User: The target is a high-potential iron-sulfur protein from Betaproteobacteria: MNNSRRTFLITSIGVASTIALSSRQAFADAPKVAESDPTAQALGYKEDATKVDKAKYPKYAAGQDCGNCSFYQGKPTDAYAPCPMFAGKQVASKGWCSAYNKKG

The starting binder is a nanobody: EVQLVESGGGVVQPGGSLRLSCAASGFTSNSYNDYWYRQAAGIERELIASIEDDGTTIYVDSVKGRFTISRDNSENTMYLQMNSLRAEDTGLYYCARARLSTRPSVPATMYWGQGTLVTVSS

Predicted structure:
Amino acid sequence: MNNSRRTFLITSIGVASTIALSSRQAFADAPKVAESDPTAQALGYKEDATKVDKAKYPKYAAGQDCGNCSFYQGKPTDAYAPCPMFAGKQVASKGWCSAYNKKG
Amino acid sequence: EVQLVESGGGVVQPGGSLRLSCAASGFTSNSYNDYWYRQAAGIERELIASIEDDGTTIYVDSVKGRFTISRDNSENTMYLQMNSLRAEDTGLYYCARARLSTRPSVPATMYWGQGTLVTVSS
Repeated sequence: MNNSRRTFLITSIGVASTIALSSRQAFADAPKVAESDPTAQALGYKEDATKVDKAKYPKYAAGQDCGNCSFYQGKPTDAYAPCPMFAGKQVASKGWCSAYNKKG
Repeated sequence: EVQLVESGGGVVQPGGSLRLSCAASGFTSNSYNDYWYRQAAGIERELIASIEDDGTTIYVDSVKGRFTISRDNSENTMYLQMNSLRAEDTGLYYCARARLSTRPSVPATMYWGQGTLVTVSS
């Protein structure tokens, strides 16, 4: 039974899957950045931006976080999303690192 | 039109030195943070050194004291001097540049070079 089906998906090739690569490993989200990771320590990454060492990172200002950073690959309402600074590992939306740049 | 091109990779024995260069072209602003990343086989690309717009440098612990990042703005070139190389330093080394913006509507953009291979083997 059931091999009916609609050429639904297969026929959508018209666009040629231009974004084929974007869907990396599909199921499980990428690992989360640990604050102990070497890159996280080097960039001063904190999962909670309010804990950033302002003496060490004077560029930090209240209101800055990954959720409004131009490198953040998610919506501000997502709790975590990938960031290219960490090779695609997930950063907390409320986090911060010294590569921060405000999203326009 | 912007471009980053790495050079200087090669094969070296443990304890040796290499100097990587990254030539930048096509950039019209002069507010950048510059970075070196490396990617060993089977491992994610990781940051190893950065130099901020104001000259502040940051290194991961595994390279502190052995590697030095620097930048010559008059030549639009950044460098990574690597001393006391170890087998674990083997990998592809990428330079990267984040263009900083003070304008609300212009986001930061990360640019990457193609990578240069460094092999440390006895």

Where do they meet?

Expert: With each chain numbered sequentially, not by an antibody scheme, binder Leu47, Ile58 and Val60 cover a helical patch of the target made of Pro38, Thr39, Ala42 and Leu43. Among the target's loops, Met85 lies against binder Tyr35 and makes a backbone hydrogen bond with binder Tyr37, while Phe71 meets Ala98 and Ala108 of CDR3. All structures and binding outcomes here are computed predictions, not measurements.

User: The first trial is P107R in CDR3, where proline only grazes target Ser70. What happens?

Expert: Predicted binding is improved, and the substitution is carried forward. Arginine hydrogen-bonds to the backbone of target Tyr72 and Gly74 and rests against Gln73. These bonds probably outweigh both the nearby positive charge of target Lys103 and the loss of binder Tyr37's bond to target Met85.

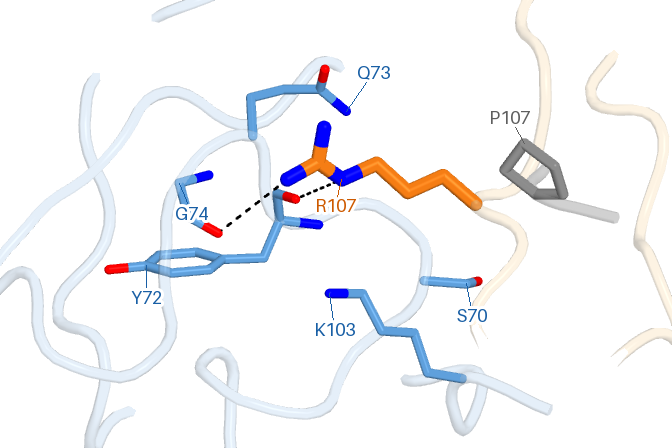
P107R, with the old binder laid onto the new pose, shows the old side chain in gray, the new in orange, and target Ser70, Tyr72, Gln73, Gly74 and Lys103 in blue. Only one of the repeated predictions is pictured each time, with dashes for its possible hydrogen bonds; the text goes by what most predictions agree on, which may be fewer bonds.

User: What about L100I with R107T? This replaces that arginine and a CDR3 leucine that brushes target Phe71 and Asn101.

Expert: The pair is predicted to destabilize the complex relative to the best design so far. Ile100 finds no lasting contact, Thr107 only skims target Ser70 and Lys103, and binder Leu47 loses its backbone hydrogen bond to target Thr39. Threonine is probably too short to replace arginine's bonds, though either substitution could contribute.

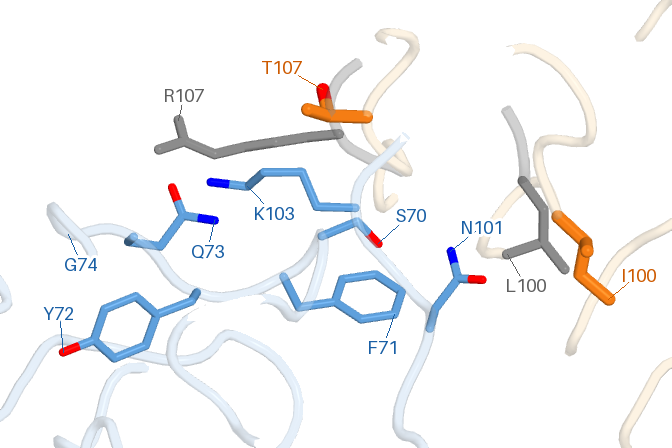
R107T and L100I are shown with target Ser70, Phe71, Tyr72, Gln73, Gly74, Asn101 and Lys103.

User: Glu52 in CDR2 lightly touches target Lys59, Ser98 and Ala99. How does E52P fare?

Expert: It reduces predicted binding. Proline makes no steady contact, and the pose shifts, with binder Leu100 settling against target Phe71 and Asn101. Losing the negative charge or constraining the backbone could be responsible.

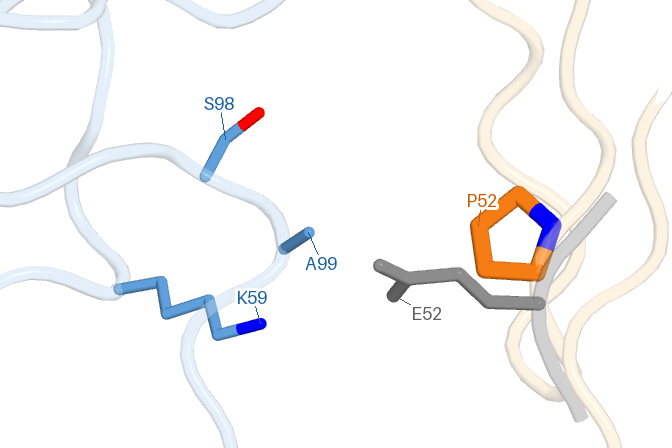
E52P is shown with target Lys59, Ser98 and Ala99.

User: And E52R, replacing the same glutamate?

Expert: Predicted binding is again reduced. Arginine puts a positive charge near target Lys59, which suggests that a weak attraction has become a repulsion.

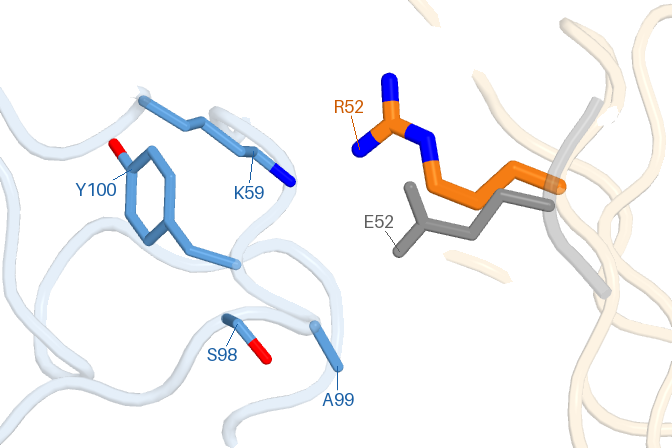
E52R appears beside target Lys59, Ser98, Ala99 and Tyr100.

User: Binder Ala108 now sits against target Ser70 and Phe71, with a backbone-to-backbone hydrogen bond to Ser70. What does A108G do?

Expert: It is predicted to destabilize the complex. Glycine keeps the hydrogen bond but loses the packing, so alanine's methyl group seems to fill useful space. Elsewhere, binder Tyr37 switches its hydrogen bond from target Pro84 to Met85, binder Ser101 gains a backbone bond to target Asn101, and binder Ile58 leaves target Leu43.

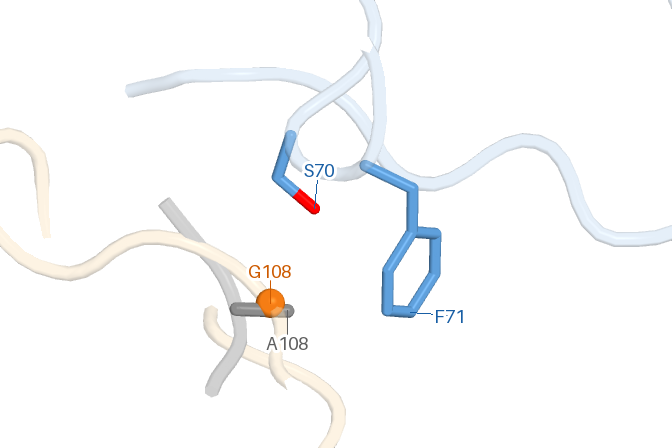
A108G is shown with target Ser70 and Phe71.

User: Pro104 in CDR3 rests on the target's last residue, Gly104. What follows from P104S?

Expert: Predicted binding is reduced. Serine makes only glancing contact with that glycine. The proline ring may offer packing or loop stiffness that this small side chain cannot replace.

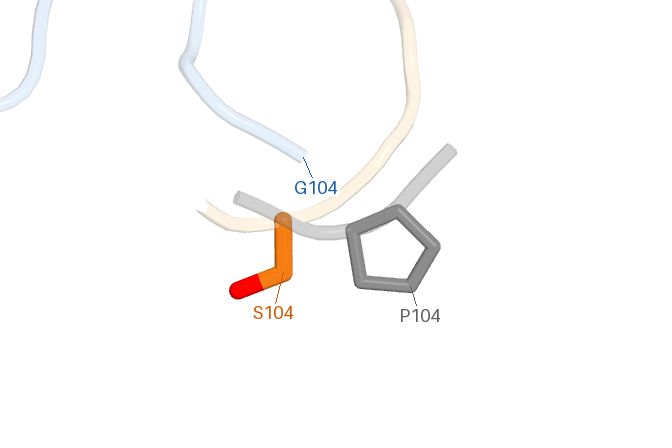
P104S appears beside target Gly104.

User: E52Q returns to the binder glutamate near target Lys59, Ser98 and Ala99. What is the result?

Expert: This substitution reduces predicted binding. Glutamine just brushes target Ala99, and binder Leu47 loses its bond to target Thr39. Since glutamine is about the size of glutamate but neutral, loss of the negative charge is a plausible explanation, and it also fits proline and arginine.

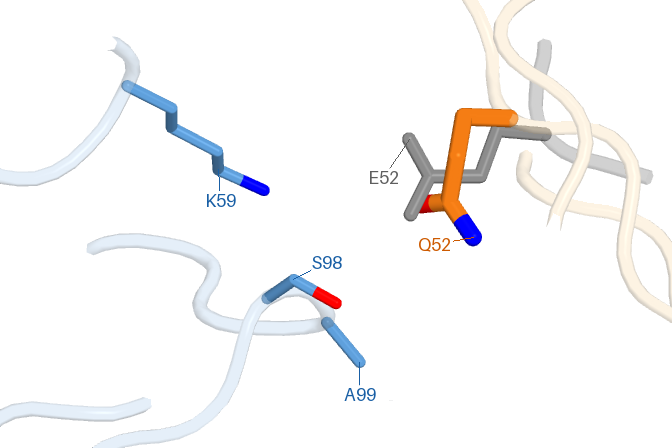
E52Q is shown with target Lys59, Ser98 and Ala99.

User: Tyr59 in CDR2 has marginal contact with target Ala42. Does Y59I matter?

Expert: Predicted binding is essentially unchanged, so tyrosine stays. Isoleucine has no persistent contact, and its neighbor Ile58 comes off target Ala42 and Leu43. Binder Tyr37 trades target Pro84 for Met85, and binder Glu44 approaches the like-charged target Asp37. The contacts do not explain why this costs so little.

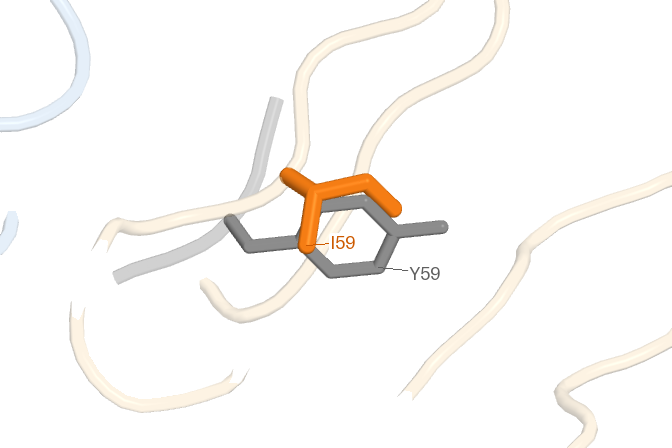
Y59I is shown with no target residue close enough to draw.

User: The next trial combines Y35L in CDR1 with I58V in CDR2. The tyrosine lies against target Met85, and the isoleucine against target Ala42 and Leu43. How does it compare?

Expert: Together they are predicted to stabilize the complex, and both join Arg107 in the best design so far. Each smaller side chain keeps its predecessor's partners. Binder Tyr37 regains its bond to target Met85, while binder Val60 and Leu100 gain packing against target Pro38 and Phe71, respectively. Less bulk may let the surfaces settle together, but neither substitution can be credited alone.

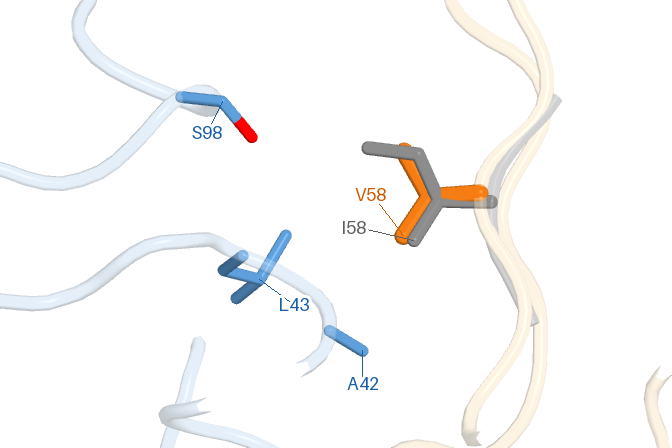
I58V is shown with target Ala42, Leu43 and Ser98.

User: What if L35Y restores the tyrosine beside target Met85, while S105G replaces a CDR3 serine that skims target Lys103 and Gly104?

Expert: Predicted binding is improved, so the best design so far now carries Tyr35, Val58, Gly105 and Arg107. Both substituted positions keep their contacts, and binder Met110 gains packing against target Phe71. Three binder contacts disappear: Tyr37 with target Met85, Leu47 with target Leu43, and Val60 with target Pro38. Glycine might let CDR3 bend more comfortably, or the aromatic ring might cover methionine better, but this trial cannot separate the two.

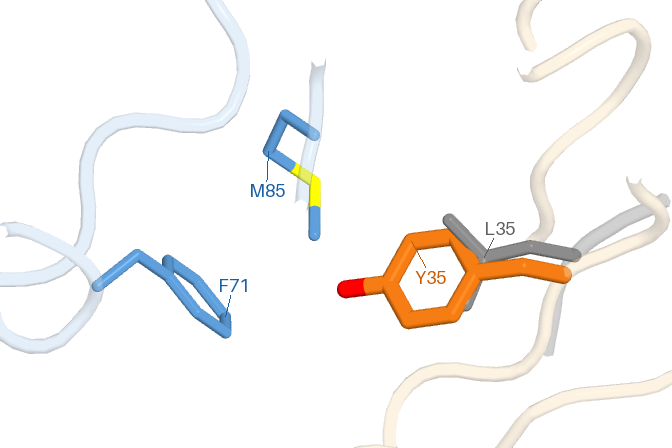
L35Y appears beside target Phe71 and Met85.

User: Arg103 in CDR3 only just reaches target Gly104. What does reversing its charge with R103E do?

Expert: It leaves predicted binding about the same and is not kept. Glutamate makes the same faint contact, so charge seems to matter little at this peripheral position.

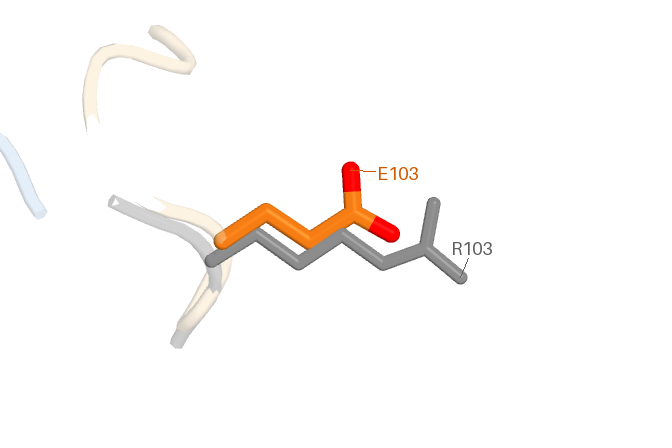
R103E is shown with no target residue near enough to draw.

User: Next come G105S and R107M. The glycine grazes target Lys103 and Gly104, while the arginine bonds to the backbone of target Tyr72 and Gly74 and lies along Gln73 and Lys103. What happens?

Expert: The combination is predicted to destabilize the complex. Serine keeps glycine's light contacts, but methionine retains only the packing against target Gln73. Its side chain cannot donate hydrogen bonds, which probably costs more than is gained by removing a positive charge near target Lys103. As with threonine earlier, a second substitution clouds the attribution.

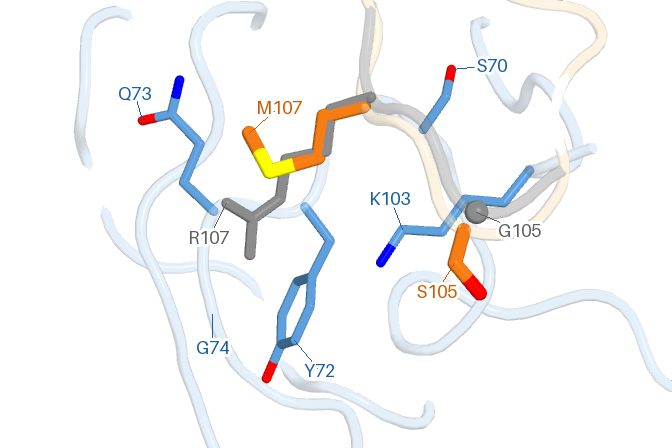
R107M and G105S are shown with target Ser70, Tyr72, Gln73, Gly74 and Lys103.

User: Ala98 in CDR3 sits against target Phe71. How about A98I?

Expert: Predicted binding is greatly reduced. Isoleucine still contacts the ring, but binder Met110 loses its packing against target Phe71 and Met85. The branched side chain probably crowds a space that suits alanine, and the return of binder Tyr37's bond to target Met85 does not compensate.

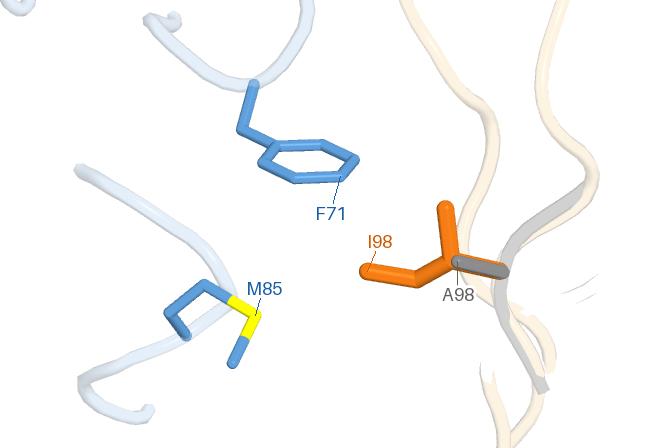
A98I is shown with target Phe71 and Met85, the old binder laid onto the new pose.

User: In the best design so far, binder Pro104 only brushes target Gly104. What does P104N change?

Expert: Predicted binding holds roughly steady, and proline stays. Asparagine rests more fully against the target glycine, perhaps making up for the lost ring in a way serine does not. The serine trial starts from a different design, however, so the comparison is loose.

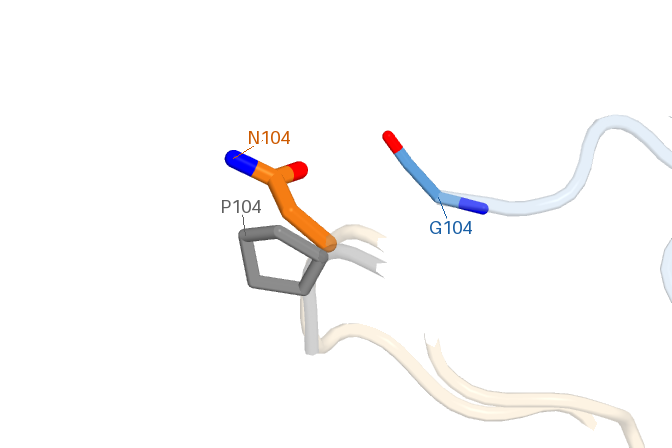
P104N appears beside target Gly104.

User: And Y35F, where the binder's tyrosine lies against target Met85?

Expert: There is no clear change in predicted binding, so tyrosine is retained. Phenylalanine packs against the same methionine, suggesting that the hydroxyl group adds little.

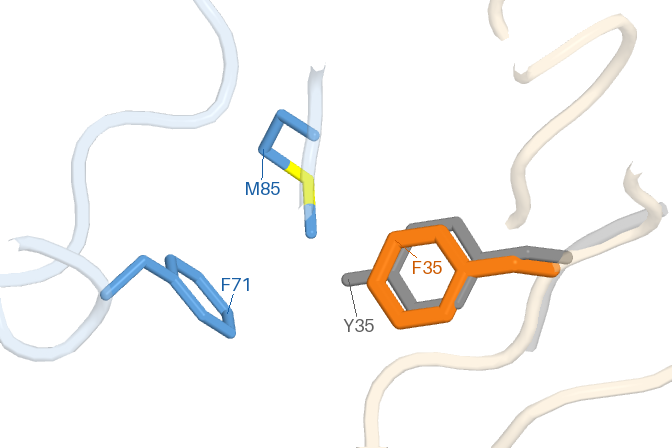
Y35F is shown with target Phe71 and Met85.

User: What about R103S with P104G? Both original binder residues lightly touch target Gly104.

Expert: This pair is predicted to destabilize the complex severely. The variant cannot be placed reliably on the target, so its contacts are unknown. Replacing proline with glycine next to binder Gly105 may leave CDR3 too flexible, though the serine could also contribute.

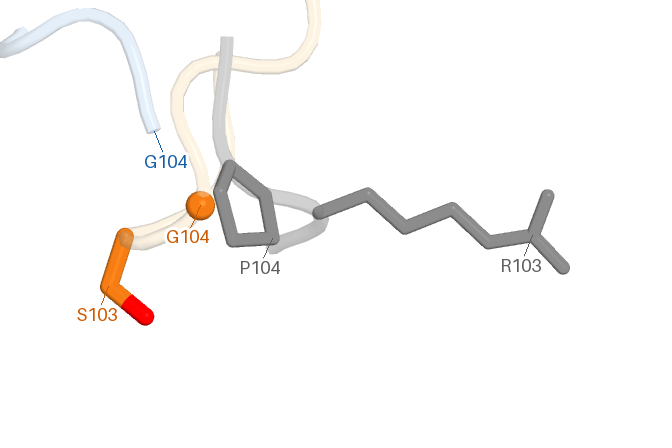
R103S and P104G are shown with target Gly104, the variant laid onto the earlier design's pose.

User: Which design is best overall?

Expert: The one carrying I58V, S105G and P107R, whose interface is confidently modeled and whose predicted binding is greatly improved over the start: EVQLVESGGGVVQPGGSLRLSCAASGFTSNSYNDYWYRQAAGIERELIASIEDDGTTVYVDSVKGRFTISRDNSENTMYLQMNSLRAEDTGLYYCARARLSTRPGVRATMYWGQGTLVTVSS

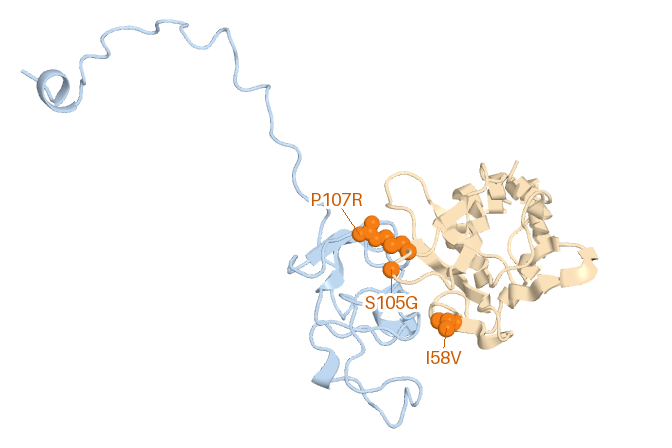
The whole final complex shows the target in pale blue and the binder in pale orange, with side chains that differ from the start as orange spheres.

User: So what does this target want from a binder?

Expert: The predictions favor a long hydrogen-bond donor, arginine, at binder position 107, reaching the backbone of target Tyr72 and Gly74. Around target Phe71, they favor small alanines at binder positions 98 and 108, with room for binder Met110 to cover target Phe71, Pro84 and Met85. At binder position 35, tyrosine and phenylalanine serve about equally against target Met85, while binder Tyr37 bonds to the backbone of target Pro84 and binder Leu100 meets target Asn101.

On the helical patch, the favored design uses aliphatic side chains: binder Leu47 and Val60 at target Thr39, and binder Val58 at target Ala42 and Leu43. Val58 and Gly105 each enter the binder alongside another substitution, so their separate value is uncertain. Glutamate at binder position 52, near target Lys59, is favored over every replacement tried, despite its sparse contacts.

The predictions argue against removing that charge, adding branched bulk at binder position 98, or stripping the methyl group at 108. In the outer part of CDR3, they tolerate glutamate at 103 or asparagine at 104, but disfavor serine at 104 and especially the pairing of serine at 103 with glycine at 104.